# Fitting a nanobody to a helical patch on KmtR

How does a binder hold a surface whose middle offers almost no side chains to grasp? The site on KmtR, an HTH-type transcriptional regulator from Actinomycetes, is a mostly helical patch where small alanines and glycines lie among charged and polar neighbours. A nanobody of 118 residues has to accommodate both kinds of chemistry.

Target sequence: MSTPYEGRIPATPERLAAAAGTFDLLSVPGRLHLVWLLAGGESDVTTLSERTGASIPATSQQLAKLRAAGVVSSRREGRRQLYRVDDPHIVTLVQAMFEHIAADGTIALDPDERRPPRRPRFQSAG

Starting nanobody: QVQLQESGGGLVQPGGSLRLSCAASGSLSSDRAMGWYRQVPGKERELVATIFDDGRTYFADSARGRFTISRGNAKNTVYLQMNNLKPEDTAVYYCWSKDLSVDAEDTWGQGTQVTVSS

All structures and binding outcomes here are computed predictions, not experimental measurements. Residues are numbered sequentially along each chain, without an antibody numbering scheme. Each mutant is built on the running best, initially the starting nanobody.

## 1. L28I + Y58F + L100F

Set against the running best, L28I + Y58F + L100F is predicted to bind worse. Beforehand, the binder's Tyr58 in CDR2 rests on target Ala69 and Gly70, its Leu100 in CDR3 lies against target Ala64 and Lys65, and its Leu28 in CDR1 makes no consistent contact. The mutant cannot be placed reliably, so contacts do not explain the loss. The mutations are dropped.

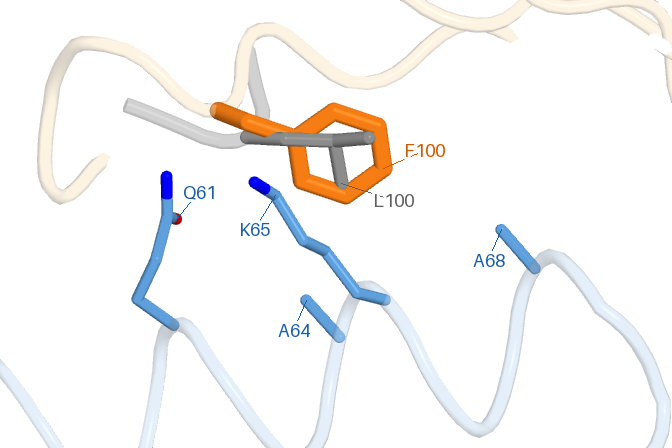
The binder's L100F mutation, with the old side chain gray, the new one orange, and target Gln61, Ala64, Lys65 and Ala68 blue. These views use one predicted model apiece and draw its polar contacts as dashes; the discussion ignores those that don't recur across predictions.

## 2. K98R + L100F + D106Y

With K98R + L100F + D106Y in place, predicted binding is weaker than for the running best. All three positions lie in CDR3, where Lys98 and Leu100 touch target Ala64 and Asp106 forms a salt bridge with target Arg67. No dependable new arrangement emerges. Tyrosine cannot supply the aspartate's negative charge, which may contribute, and the starting design stays.

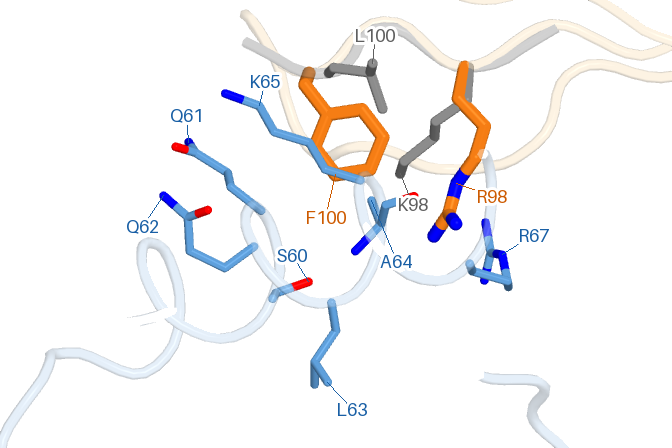
L100F and K98R, overlaid on the earlier pose near target Gln61, Ala64, Lys65 and Arg67.

## 3. Y58S + W96E + D103Q

For Y58S + W96E + D103Q, the modelled interface binds far worse. In the running best, CDR3's Trp96 covers target Ala68 and its Asp103 hydrogen-bonds to target Ser60. The mutant's placement is uncertain, but removing the rings at binder positions 58 and 96 plausibly strips away nonpolar contact, while glutamate would bring a charge beside a methyl group. None of these is kept.

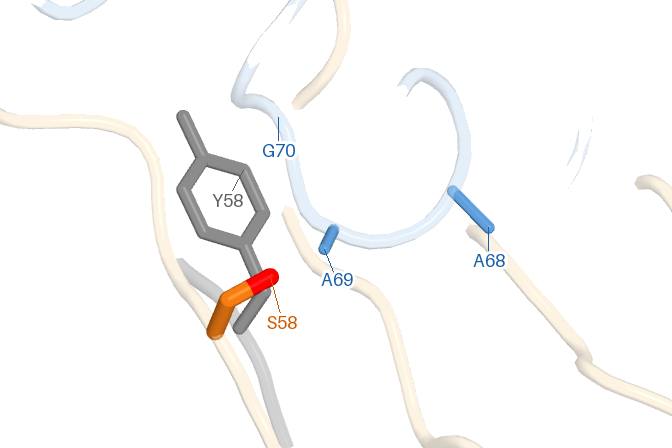
Y58S, overlaid on the earlier pose beside target Ala68, Ala69 and Gly70.

## 4. Y58F + V102A

Judged against the running best, the predicted hold of Y58F + V102A is neither firmer nor looser. The binder's Phe58 meets target Ala69 and Gly70 as tyrosine does, and CDR3's residue 102 only grazes target Gln61, whether valine or alanine. The trimmed atoms appear to do little here, and the starting design remains.

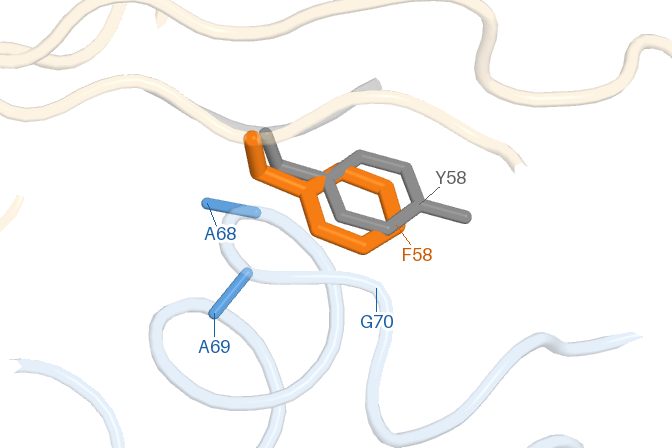
Y58F beside target Ala68, Ala69 and Gly70.

## 5. Y58F

Grafting Y58F alone onto the running best leaves its computed grip about the same. The ring still lies on target Ala69 and Gly70, so the hydroxyl seems dispensable in this setting. This also suggests that the first mutant's loss involves its other mutations, separately or in combination. The running best is unchanged.

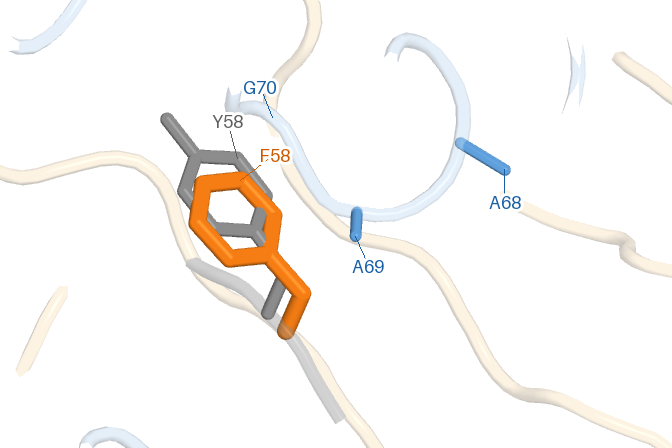
The single mutation Y58F, with target Ala68, Ala69 and Gly70.

## 6. A33L + Y58P + V102L

The A33L + Y58P + V102L mutations severely compromise predicted affinity. Originally, CDR1's Ala33 just brushes target Ala68, as binder Val102 does target Gln61. The mutant has no trustworthy bound structure. Proline removes the ring at binder position 58 and may distort the backbone, while either leucine could crowd its surroundings. These causes cannot be separated, and the set is discarded.

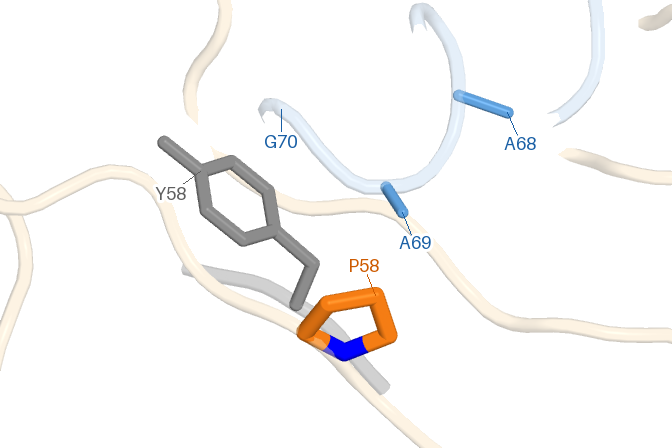
Y58P, overlaid on the earlier pose next to target Ala68, Ala69 and Gly70.

## 7. K98L + L100F + A104L

Compared with the running best, K98L + L100F + A104L is predicted to bind better. In CDR3, Leu98 keeps the lysine's contact with target Ala64 without its charge. Binder Phe100 retains target Ala64 and Lys65, reaches Ala68, and makes a backbone hydrogen bond to Gln61, while binder Ser101 loses its own bond to that glutamine. Binder Leu104 settles against target Ser60 and Gln61, where alanine has no lasting contact.

Broader nonpolar coverage of the helix probably helps, as may less positive charge near target Lys65 and Arg67. L100F also appears in two weaker mutants, so credit belongs to the set, which becomes the running best.

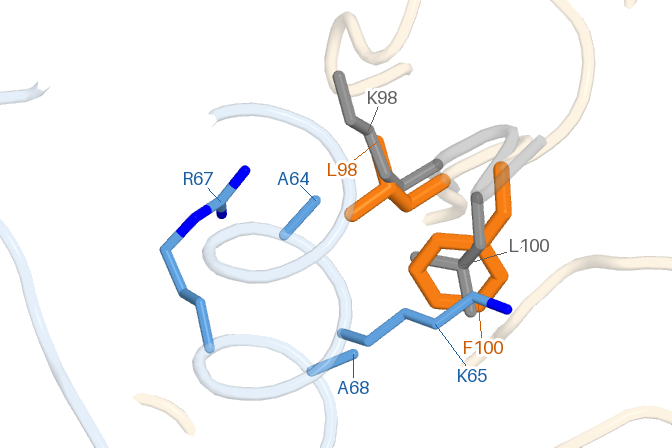
L100F and K98L with target Ala64, Lys65, Arg67 and Ala68.

## 8. F52I + R56Y + F100W

With F52I + R56Y + F100W in place, binding is expected to be weaker than for the running best. In CDR2, Phe52 covers target Ala68 and Ala69, whereas isoleucine only skims Ala68. Binder Tyr56 touches target Gly21, Thr22 and Ala69 but gives up the arginine's salt bridge to target Asp24. Binder Trp100 keeps the phenylalanine's contacts.

Elsewhere, a salt bridge between binder Asp31 and target Lys65 disappears. Thinner coverage of the alanines and lost charge pairing could both matter. The mutant is set aside.

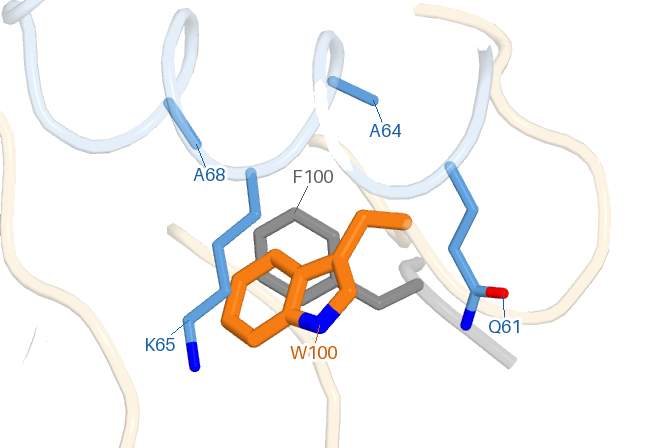
F100W among target Gln61, Ala64, Lys65 and Ala68.

## 9. F52H

For F52H, the interface is predicted to bind far worse. The binder's Phe52 sits over target Ala68 and Ala69, and with histidine no convincing placement is found. A smaller, more polar ring is probably a poor partner for these methyl groups. Because the mutation comes alone, it points directly to the value of Phe52, which stays.

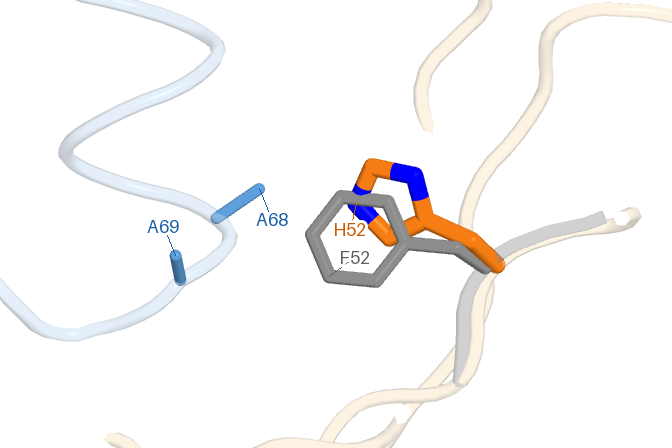
F52H, overlaid on the earlier pose by target Ala68 and Ala69.

## 10. L98P + D106S

Relative to the running best, the modelled hold of L98P + D106S is far looser. Binder Leu98 contacts target Ala64 and binder Asp106 pairs with target Arg67, but the contacts of their replacements are unresolved. Proline may bend the base of CDR3, and serine cannot form a salt bridge. Either could be responsible, and neither is retained.

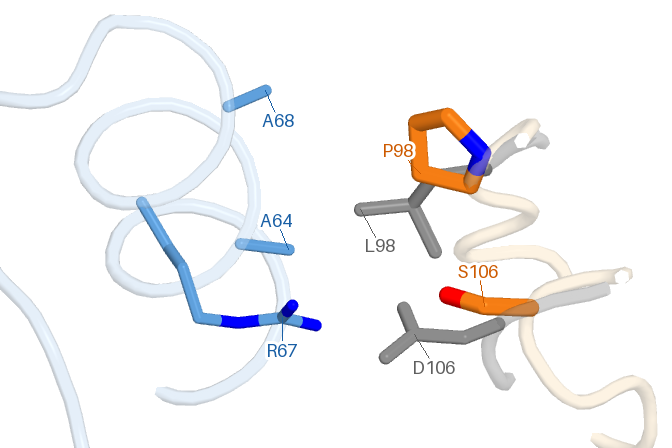
L98P and D106S, overlaid on the earlier pose with target Ala64, Arg67 and Ala68.

## 11. Y58F

Grafting Y58F onto the current running best improves its predicted grip. Where binder Tyr58 lies on target Ala69 and Gly70, phenylalanine now meets Gly21, Leu25 and Ala69. Losing the hydroxyl may let the ring nestle into this nonpolar spot.

The same mutation is neutral in the starting design, so its benefit seems to depend on the remodelled CDR3, perhaps through a small shift in how the binder sits. A neutral mutation can be worth revisiting once its background changes. Y58F is carried forward, with binder Arg56 now near the like-charged target Arg31.

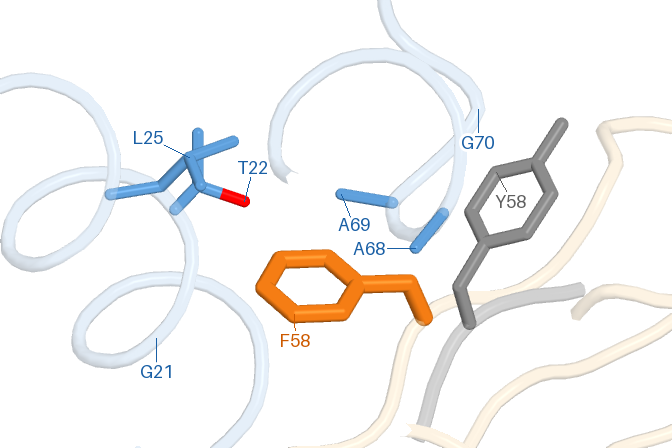
Y58F with target Gly21, Leu25, Ala69 and Gly70.

## 12. R56Y + D106W

The R56Y + D106W mutations sharply reduce computed affinity. They remove the charges that link binder Arg56 to target Asp24 and binder Asp106 to target Arg67, and the new geometry is unclear. Any relief of repulsion from target Arg31 is apparently outweighed, perhaps by the lost pairing with Arg67 or by the bulky rings. The running best stands.

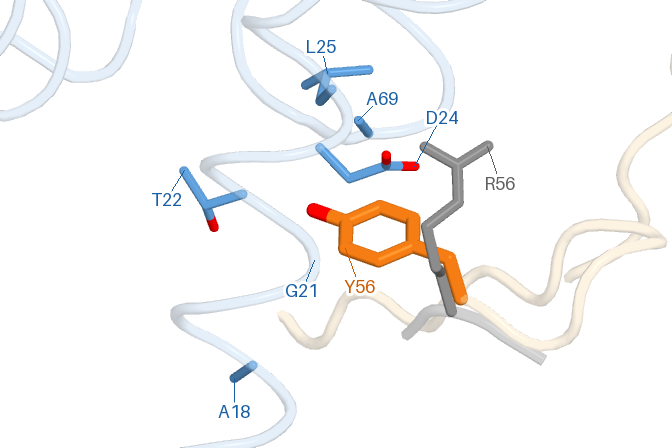
R56Y near target Gly21, Thr22, Asp24 and Leu25.

## 13. F52Y + R56W + F58A

Against the running best, F52Y + R56W + F58A is predicted to bind far worse. These CDR2 positions ordinarily cover target Ala68, Ala69, Asp24, Gly21 and Leu25, and the mutant yields no reliable complex. On the binder, Tyr52 would bring a hydroxyl toward the alanines, Trp56 adds bulk, and Ala58 probably falls short of target Leu25. No single cause is isolated, and all are dropped.

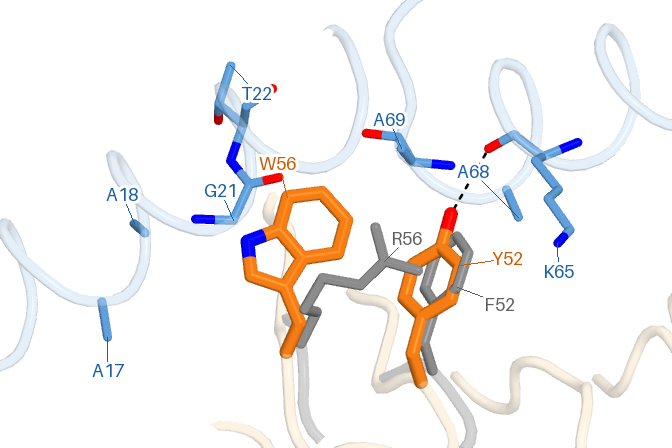
R56W and F52Y near target Gly21, Thr22, Lys65, Ala68 and Ala69.

## 14. R56I + V102A

With R56I + V102A in place, modelled binding is stronger than for the running best. Binder Arg56 pairs with target Asp24 but also sits close to target Arg31. Isoleucine gives up both charge interactions and lies against target Gly21 and Asp24. Binder residue 102 has no persistent contact before or after.

A salt bridge may be worth little when it comes with a nearby repulsion. The contacts suggest that position 56 matters more, though R56I is not tested alone. Both mutations join the running best.

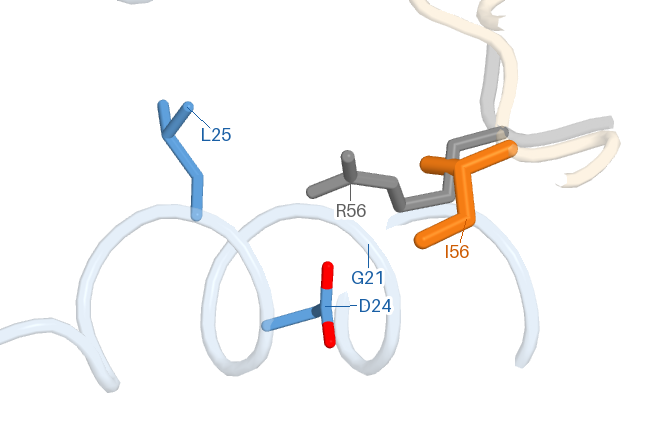
R56I beside target Gly21, Asp24 and Leu25.

## 15. T50I

For T50I, the computed interface binds far worse. Thr50, in the binder's CDR2, touches target Ala68 and hydrogen-bonds to its backbone, while the mutant has no well-defined position on the target. Isoleucine is larger and lacks the hydroxyl, so it likely crowds the site and leaves a backbone group without a partner. Threonine is kept.

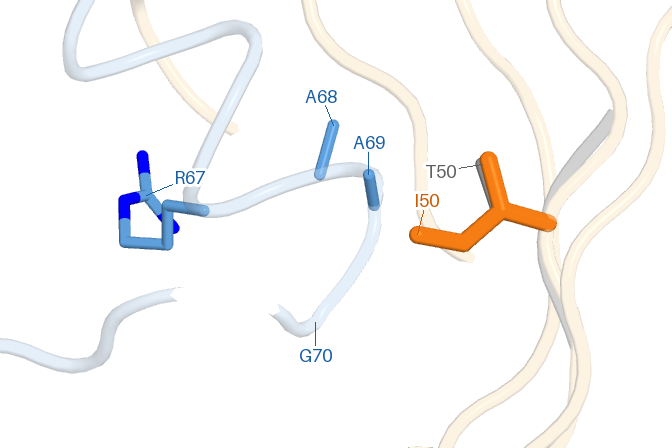
T50I, overlaid on the earlier pose by target Arg67, Ala68, Ala69 and Gly70.

## 16. A33K

Judged against the running best, the predicted hold of A33K is far looser. Binder Ala33 makes only glancing contact with target Ala68, and the lysine mutant cannot be positioned with confidence. A light contact need not mean spare room: a long, charged side chain may not fit, and could be repelled by target Lys65 and Arg67. Alanine stays.

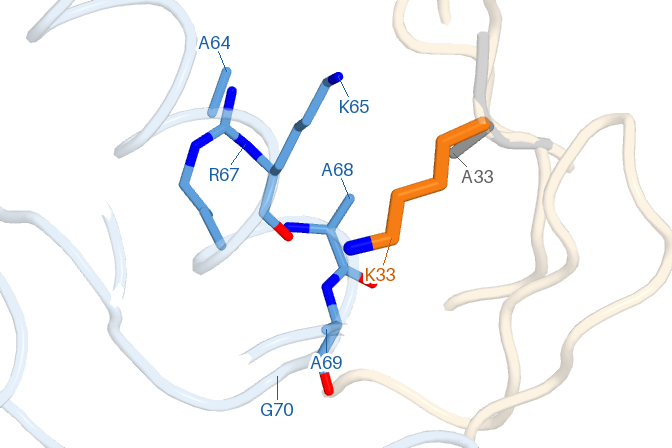
A33K, overlaid on the earlier pose near target Lys65, Arg67, Ala68 and Ala69.

## The resulting design

The overall best is mutant 14, which carries R56I + Y58F + K98L + L100F + V102A + A104L relative to the start. It is predicted to bind far better than the starting nanobody, and its interface is modelled with confidence.

Final sequence: QVQLQESGGGLVQPGGSLRLSCAASGSLSSDRAMGWYRQVPGKERELVATIFDDGITFFADSARGRFTISRGNAKNTVYLQMNNLKPEDTAVYYCWSLDFSADLEDTWGQGTQVTVSS

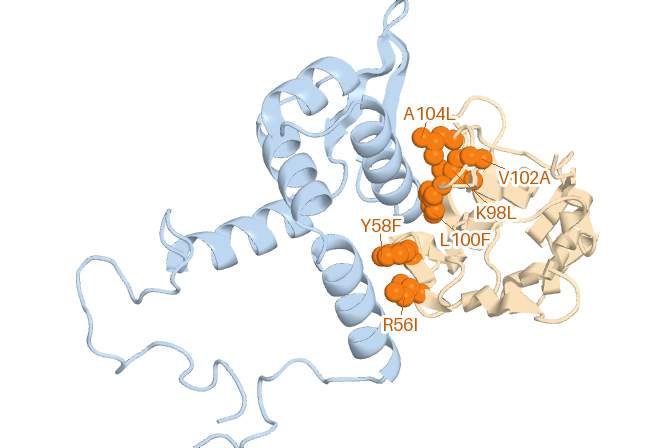
The whole final complex, with the target pale blue, the binder pale orange, and side chains that differ from the start as orange spheres.

## What this target wants from a binder

The predictions favor large nonpolar side chains over the target's Ala64, Ala68 and Ala69. The binder supplies them through Phe52, Trp96, Leu98 and Phe100. Its Leu104 extends the cover to target Ser60 and Gln61, while its Ile56 and Phe58 together reach target Gly21, Asp24 and Leu25. Single mutations support phenylalanine at binder positions 52 and 58, whereas the other choices are supported only in combination.

The favored polar contacts are specific: a hydrogen bond from binder Thr50 to the backbone of target Ala68, and salt bridges from binder Asp31 and Asp106 to target Lys65 and Arg67, respectively. Every mutant lacking Asp106 fares worse, although each has other mutations too. Binder Asp54 remains near the like-charged target Asp24, a possible cost left untested.

On the binder, the predictions argue most directly against lysine at 33, isoleucine at 50 and histidine at 52. With less certainty, they disfavor aromatic rings at 56, small side chains at 58, glutamate at 96, and proline at 58 or 98. Overall, they favor a close nonpolar fit over the alanines that preserves the threonine's hydrogen bond and keeps acidic partners facing the target's Lys65 and Arg67.